Designing a minibinder for an actinomycete nitroreductase

The surface that the binder covers is a stretch of strands, bordered by loops and part of a helix, on a nitroreductase from Actinomycetes. The binder is a helical protein of 67 residues. All structures and binding effects here are model predictions, not experimental findings.

Target sequence: MTDLRPLSPAEAVRGLRRAGDAARGFLGTDPVTQNDALLVRELTRREAKVYAAGGALVGCVPNRAQPRQVYVSSTSAGPEPVRALLGHLTTYQRRTSFVALVGADGAAAFLGAGFARGGVLPGHHYAGHAFHDVLVLVKEEPCRS

Starting binder: SEAERRAEIIVNALLQLIIERREEGGSLEEVFARFYSVDDEVEKVLQKLIREFRSSKRVFLRRYRRR

The two are predicted to dock like this:
Amino acid sequence: MTDLRPLSPAEAVRGLRRAGDAARGFLGTDPVTQNDALLVRELTRREAKVYAAGGALVGCVPNRAQPRQVYVSSTSAGPEPVRALLGHLTTYQRRTSFVALVGADGAAAFLGAGFARGGVLPGHHYAGHAFHDVLVLVKEEPCRS
Amino acid sequence: SEAERRAEIIVNALLQLIIERREEGGSLEEVFARFYSVDDEVEKVLQKLIREFRSSKRVFLRRYRRR
Repeated sequence: MTDLRPLSPAEAVRGLRRAGDAARGFLGTDPVTQNDALLVRELTRREAKVYAAGGALVGCVPNRAQPRQVYVSSTSAGPEPVRALLGHLTTYQRRTSFVALVGADGAAAFLGAGFARGGVLPGHHYAGHAFHDVLVLVKEEPCRS
Repeated sequence: SEAERRAEIIVNALLQLIIERREEGGSLEEVFARFYSVDDEVEKVLQKLIREFRSSKRVFLRRYRRR
């Protein structure tokens, strides 16, 4: 059972720095190219909630127009931190719709947590002097009644 | 149906990306035109939903504004 510990925006930024390359793209951020003040401001503006999950970070940003939907991210290669995040979101935040925007390397964690492939945004992410596809992975949790 | 629910999840997520100003200007049509689903049934429903949102663009944009 992976416990989640909520992080302030400042704590989250420090965690993203420690995660290095695994943090690239986390909730739409890029710690390699963005300074700390920008990252804190962006996480705050988007109402991001970030958690430590063992040695990894997970987090969500709400879709303001569809309040039961959240974007989710993880710095872990394994599915367990993602599963823990979803359990928290469904139980305590009553979220029912989850979207992950990931590169090929990040997909396994979400697929292992029960996400399905929804589609592809070709060449949507620029990193390492190249354009990369972004996979759109989706999951819905049934109502708990 | 499951395909309809999945297509709706995708459309809502893509619309929020546009509203977040990552794809400003004519980017609404570019994001939807570049996106493709890996499931033919989902793709058919997705294209139907996109057409419906395009036909109601003014109401749609008001719905997704912050205020």

The model cannot place the starting binder reliably. Each candidate adds mutations to the best design so far and is compared with it.

What does E20A/V31A/S37Y do? Predicted affinity falls. The mutations lie in the binder's first helix, second helix and a loop, respectively. Neither version has a reliable placement, so contacts cannot explain the result, and the starting design stays.

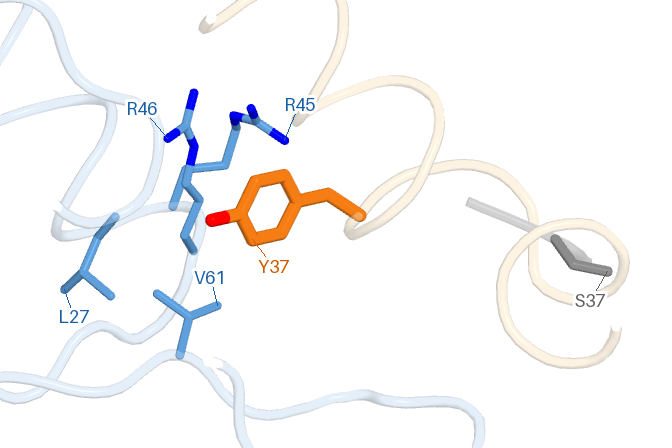
S37Y near target Leu27, Arg45, Arg46 and Val61, with the old binder overlaid on the new pose, the old side chain gray, the new one orange and target residues blue. Each close-up shows one of several predicted models, with close polar atoms joined by dashes; the description keeps to bonds found in a majority of the models.

What about L15V, in the first helix? Predicted affinity rises, and this becomes the best design so far. The binder now has a defined placement, yet its Val15 makes no lasting target contact. The smaller side chain may act indirectly, through the binder's own packing.

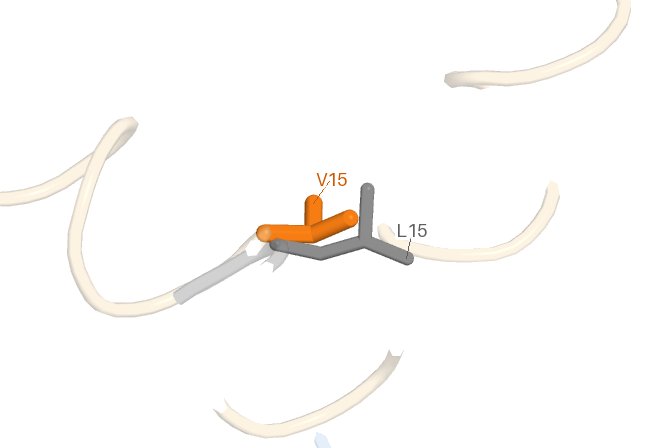
L15V, with no target residue close enough to draw.

How does I9S/S37Q/R66D fare? It is a far poorer predicted binder, with no dependable placement. Binder Ile9 had rested on target Val138 and Glu140, Ser37 had hydrogen-bonded to the backbone of target Gly118, and Arg66 had lain against target Arg64 and Ala65. Small, polar serine plausibly covers valine poorly, though any of the mutations could be responsible.

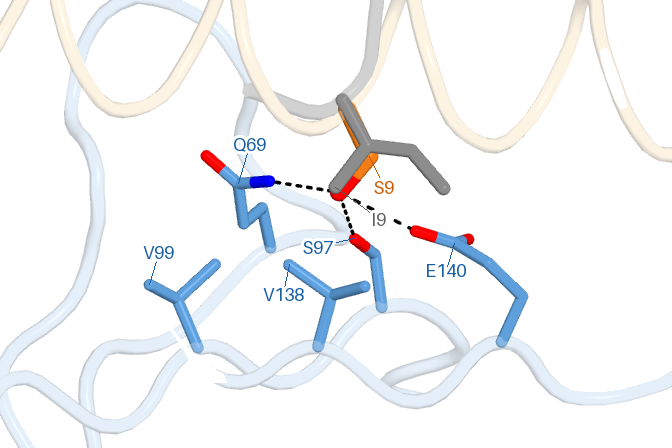
I9S with target Gln69, Ser97, Val99, Val138 and Glu140.

What follows from R6E/E20Q/F35L? The predicted effect is negative, and the placement becomes uncertain. Binder Arg6 had touched target Val138, Glu20 had formed a salt bridge with target Arg45, and loop residue Phe35 had covered target Gly119, Val120, Leu121 and Val136. Neutral glutamine cannot keep that charge pair, which is one possible cost.

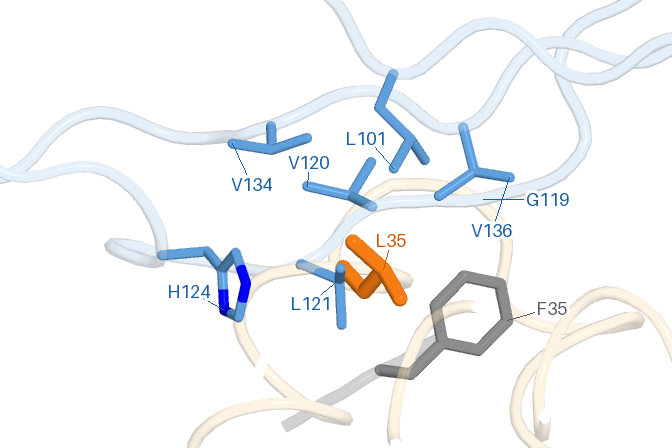
F35L overlaid on the earlier pose, with target Gly119, Val120, Leu121 and Val136 among the residues drawn.

And I9A/E24R/F35K? By the model, it is less likely to bind, and its position is unresolved. Binder Glu24 had no stable contact, but Ile9 and Phe35 both covered nonpolar target surface. Shortening one and charging the other probably suits that surface badly.

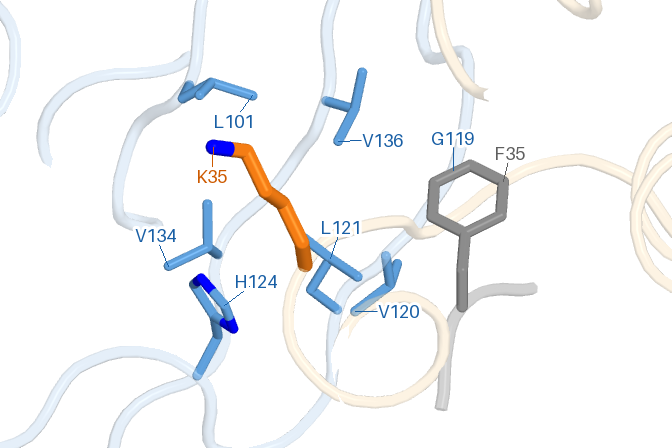
F35K overlaid on the earlier pose, near target Gly119, Val120, Leu121 and Val136.

What happens with Q16G/F35M/S37G? Predicted affinity increases greatly, and all three mutations are carried forward. Binder Met35 keeps the contacts with target Gly119, Leu121 and Val136, though not Val120. The new glycines only graze the target, giving up Gln16's packing on target Asn63 and Ser37's hydrogen bond. Binder Leu17 takes over from Ala13 in packing against target Tyr71, and binder Arg34 reaches target Pro122. Smaller or more flexible residues may let the binder settle better, but the credit cannot be divided.

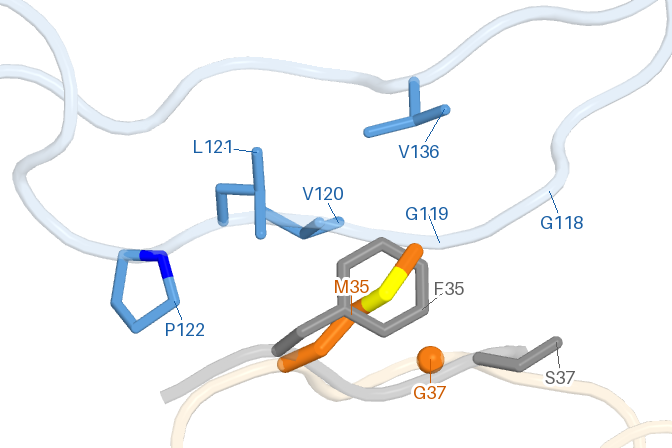
F35M and S37G with target Gly118, Gly119, Val120, Leu121, Pro122 and Val136.

Where does R5T/I9P/M35R lead? Predicted affinity falls steeply, and the model cannot settle on a placement. Threonine cannot replace binder Arg5's salt bridge with target Glu140, proline tends to disrupt a helix, and arginine brings charge to the nonpolar patch under binder Met35. Each could contribute.

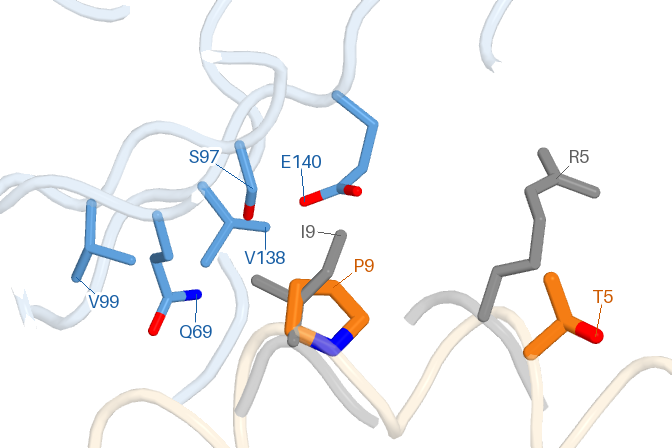
I9P and R5T with target Gln69, Ser97, Val99, Val138 and Glu140.

What is the effect of I9A/I50P/R58F? The predicted effect is strongly negative. Binder Ala9 retains isoleucine's contacts, including a backbone hydrogen bond with target Gln69, but binder Arg5 loses target Glu140 and Met35 loses target Val136. The other mutations lie in the third helix, without lasting target contacts, where proline may disturb the fold.

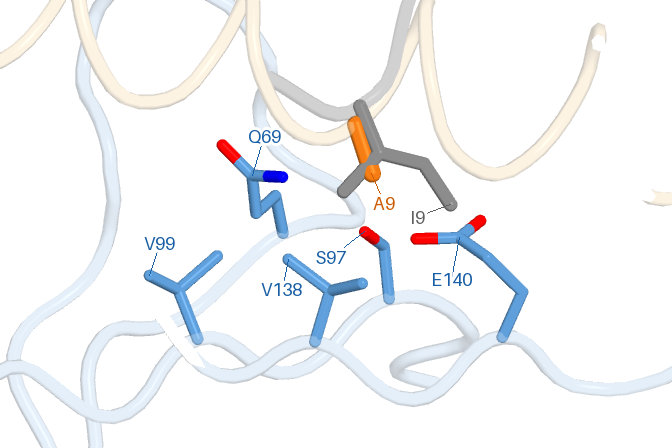
I9A with target Gln69, Ser97, Val99, Val138 and Glu140.

How does I10V do alone? Predicted affinity decreases. Binder Val10, in the first helix, still meets target Gly118 and adds Val136, while binder Arg6 gains a hydrogen bond to the backbone of target Arg117. However, binder Leu17, Arg34 and Met35 lose target Leu101, Pro122 and Val136, respectively. Removing a single carbon seems to alter packing well beyond its own site.

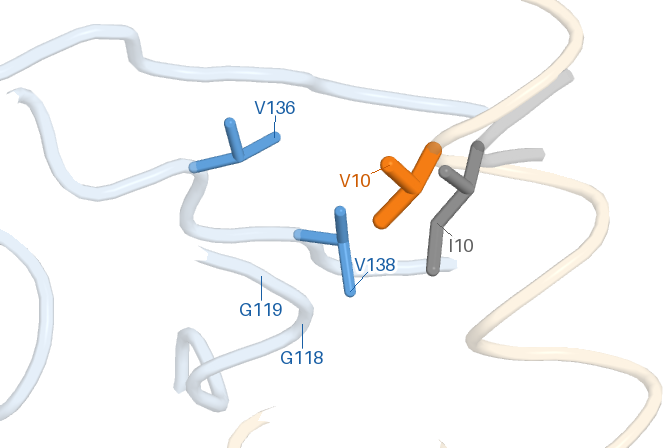
I10V with target Gly118, Gly119, Val136 and Val138.

What does R65K change? Predicted affinity stays about the same, and the mutation is not kept. Both side chains are positively charged, and neither engages the target consistently from this loop near the binder's end.

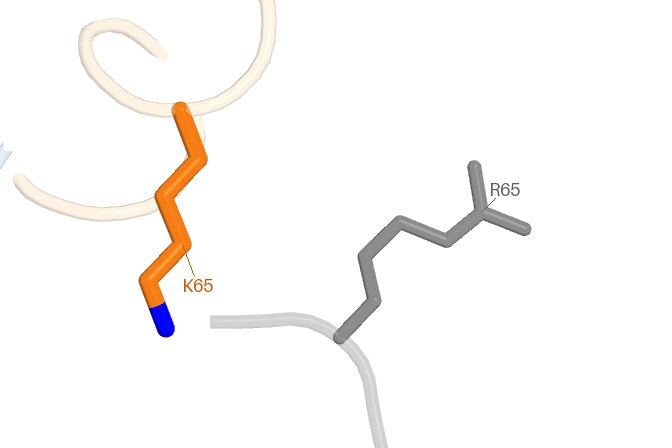
R65K, with the old binder overlaid on the new pose and no target residue close enough to draw.

What comes of N12D/V31K/Y36E? It is a much better predicted binder and becomes the best design so far. Where binder Val31 only brushed target Leu121, the longer Lys31 reaches target His124, lying against it and forming a hydrogen bond. Binder Asp12 keeps asparagine's contacts with target Asn63 and Gln66. Binder Glu36 gives up tyrosine's packing on target Val120 and hydrogen bond to Asp133, but keeps the backbone pairing with Val120 and the contact with Pro122.

Elsewhere, binder Ile19, Glu20 and Phe32 gain packing against target Ala65, Arg46 and Leu121, respectively, while binder Arg34 leaves target Pro122. The broader fit may explain the gain, although no mutation is tested alone.

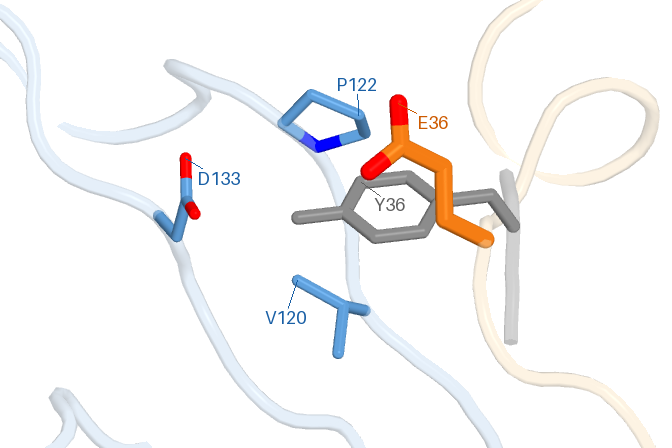
Y36E with target Val120, Pro122 and Asp133.

How does A13I/R21M/E36Q compare? It is far less likely to bind, by the model, and has no trustworthy placement. Binder Ala13 had sat against target Val99, with backbone hydrogen bonds to target Gln69 and Tyr71, so isoleucine may be too bulky there. Binder Arg21 had only skimmed target His124, and glutamine could in principle keep binder Glu36's backbone pairing.

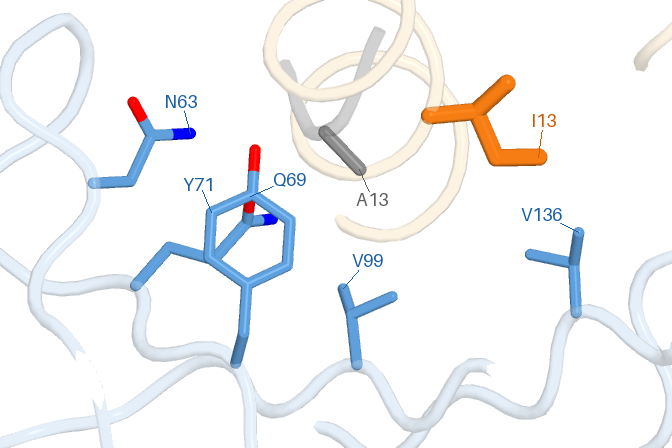
A13I overlaid on the earlier pose, with target Asn63, Gln69, Tyr71, Val99 and Val136.

What about L17M, in the first helix? Predicted affinity falls. Binder Met17 touches target Tyr71 and Leu101 as leucine does, and keeps the backbone hydrogen bond with Tyr71. Farther off, binder Met35 loses target Val120, which it touches in the best design so far, and binder Arg67 leaves target Arg64. Branched leucine may fit more snugly, but the local contacts do not show why.

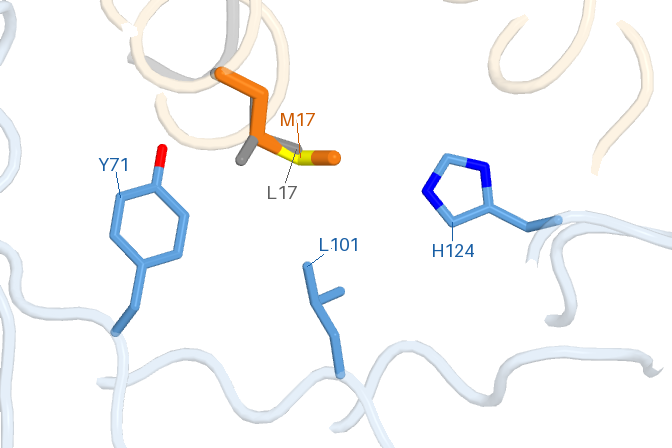
L17M with target Tyr71, Leu101 and His124.

What does I10V/Q47R/R65K bring? Predicted affinity decreases sharply. Binder Val10 still meets target Gly118, and positions 47 and 65 make no regular contact before or after. Yet binder Glu20, Phe32 and Met35 lose packing against target Arg46, Leu121 and Val120, respectively. The earlier single mutations make I10V a likelier cause than R65K.

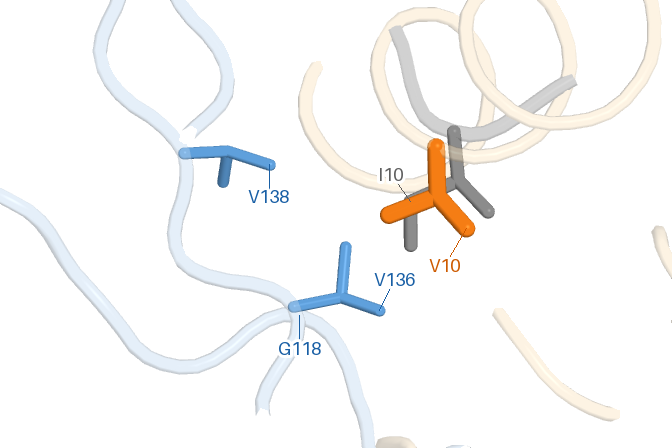
I10V with target Gly118, Val136 and Val138.

And E30K/M35F/Y64H? The predicted effect is strongly negative. Binder Phe35 covers the same target residues as methionine, and position 30 has no lasting contact either way. Binder His64 loses tyrosine's contact with target Ala65, as does binder Ile19. Binder Glu20's packing on target Arg46 and Lys31's hydrogen bond to target His124 also disappear. The losses are too scattered to assign to one mutation.

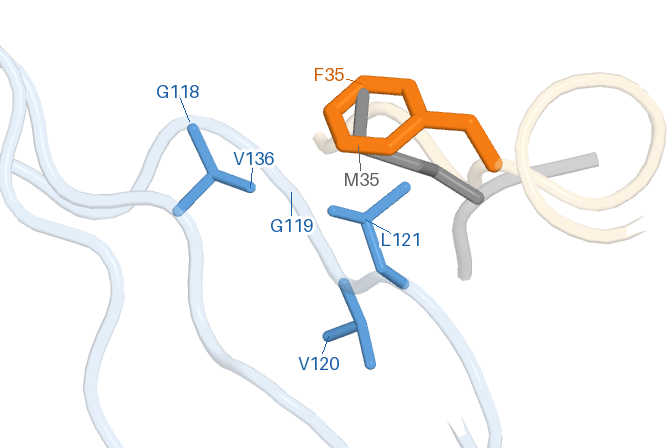
M35F with target Gly118, Gly119, Val120, Leu121 and Val136.

What happens with R5Q/A13V/F32L? It is a much poorer predicted binder, and it shifts on the target. Binder Gln5 loses the salt bridge to target Glu140, and Leu32 loses phenylalanine's contact with target Leu121. Binder Val13 keeps target Tyr71 and Val99, but both it and binder Ile9 lose their backbone hydrogen bonds with target Gln69. This again suggests little room at position 13, though the other mutations remove contacts too.

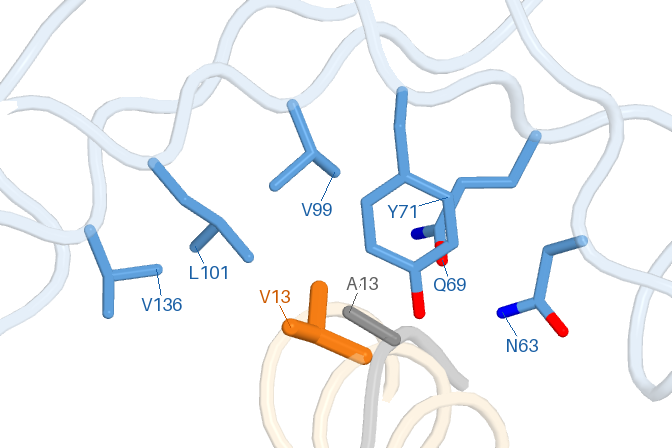
A13V with target Asn63, Gln69, Tyr71, Val99, Leu101 and Val136.

How does I10V alone fare in the present background? Predicted affinity falls a long way. Binder Val10 again touches target Gly118 and Val136, but binder Glu20 stops packing against target Arg46, and Lys31 loses its hydrogen bond to target His124. Isoleucine's extra bulk may help set how the whole binder sits.

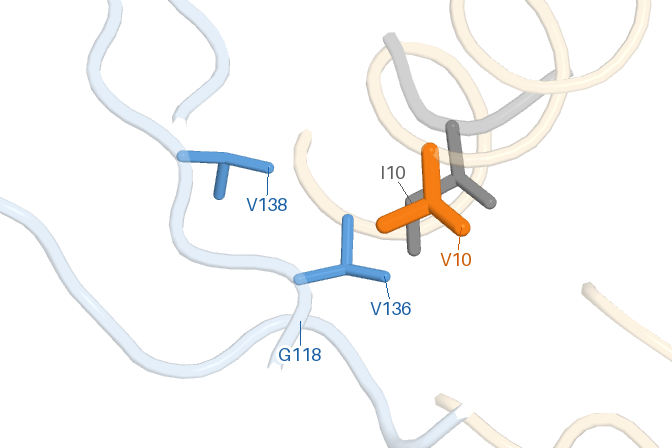
I10V beside target Gly118, Val136 and Val138.

What results from E20I/R34E/R67Y? The model finds it much less likely to bind. Binder Glu20 had formed salt bridges with target Arg45, Arg46 and Arg64, whereas uncharged Ile20 just grazes target Ala65. Binder Glu34 gains a hydrogen bond to target His124, and Tyr67 trades arginine's like-charge contact with target Arg64 for packing on Gln66 and Pro67. The lost salt bridges probably outweigh these gains.

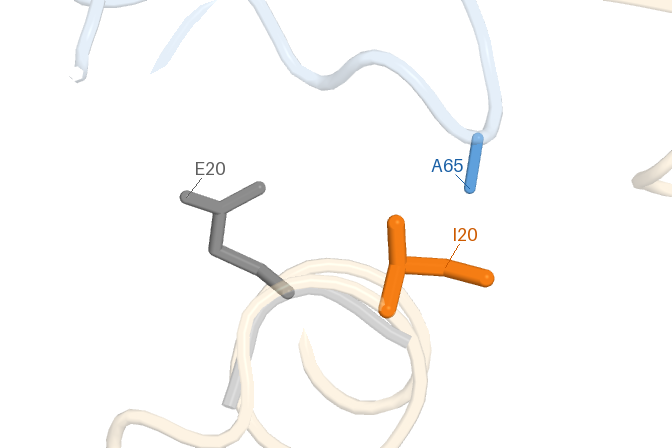
E20I near target Ala65, with the old binder overlaid on the new pose.

What does I9E/R21E/K31D do? Predicted affinity decreases greatly. Binder Glu9 gains a hydrogen bond to target Ser97, but stops covering target Val138 and puts negative charge beside target Glu140, a likely penalty. Binder Asp31 keeps lysine's contacts with target His124, while Glu21 loses arginine's faint one. Binder Glu24 now pairs with target Arg45 but also approaches the like-charged target Glu42.

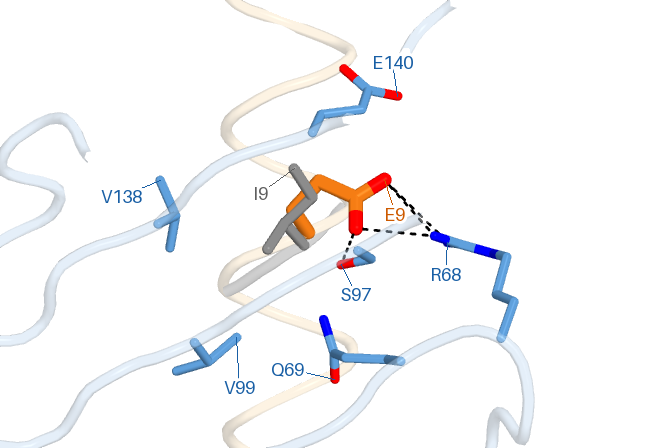
I9E with target Arg68, Gln69, Ser97, Val99, Val138 and Glu140.

The best design overall is the N12D/V31K/Y36E candidate, which also carries L15V and Q16G/F35M/S37G. It is a far better predicted binder than the starting design, and the model is confident of its interface.

Final binder: SEAERRAEIIVDALVGLIIERREEGGSLEEKFARMEGVDDEVEKVLQKLIREFRSSKRVFLRRYRRR

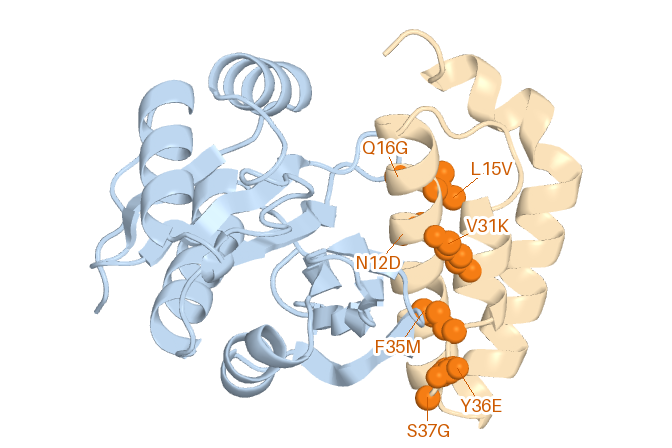
The final complex, with the target pale blue, the binder pale orange and side chains that differ from the start as orange spheres.

What does this target want from a binder? The predictions favor a first helix lying close against the target's strands, with nonpolar Ile9 on target Val138, Ile10 on target Gly118, small Ala13 on target Val99, and Leu17 on target Tyr71 and Leu101. Complementary charges flank these, with binder Arg5 facing target Glu140 and binder Glu20 facing target Arg45, Arg46 and Arg64. Beyond that helix, the favored design has a polar side chain at 31 for target His124, an aromatic one at 32 for target Leu121, flexible, nonpolar Met35 over target Gly119 to Leu121 and Val136, and backbone pairing between position 36 and target Val120.

The predictions argue most directly against valine at binder position 10 and methionine at 17, each tested alone. Combined mutations also suggest avoiding bulk at 13, charge at 9 or 35, proline within the helices, and loss of the charges at 5 and 20.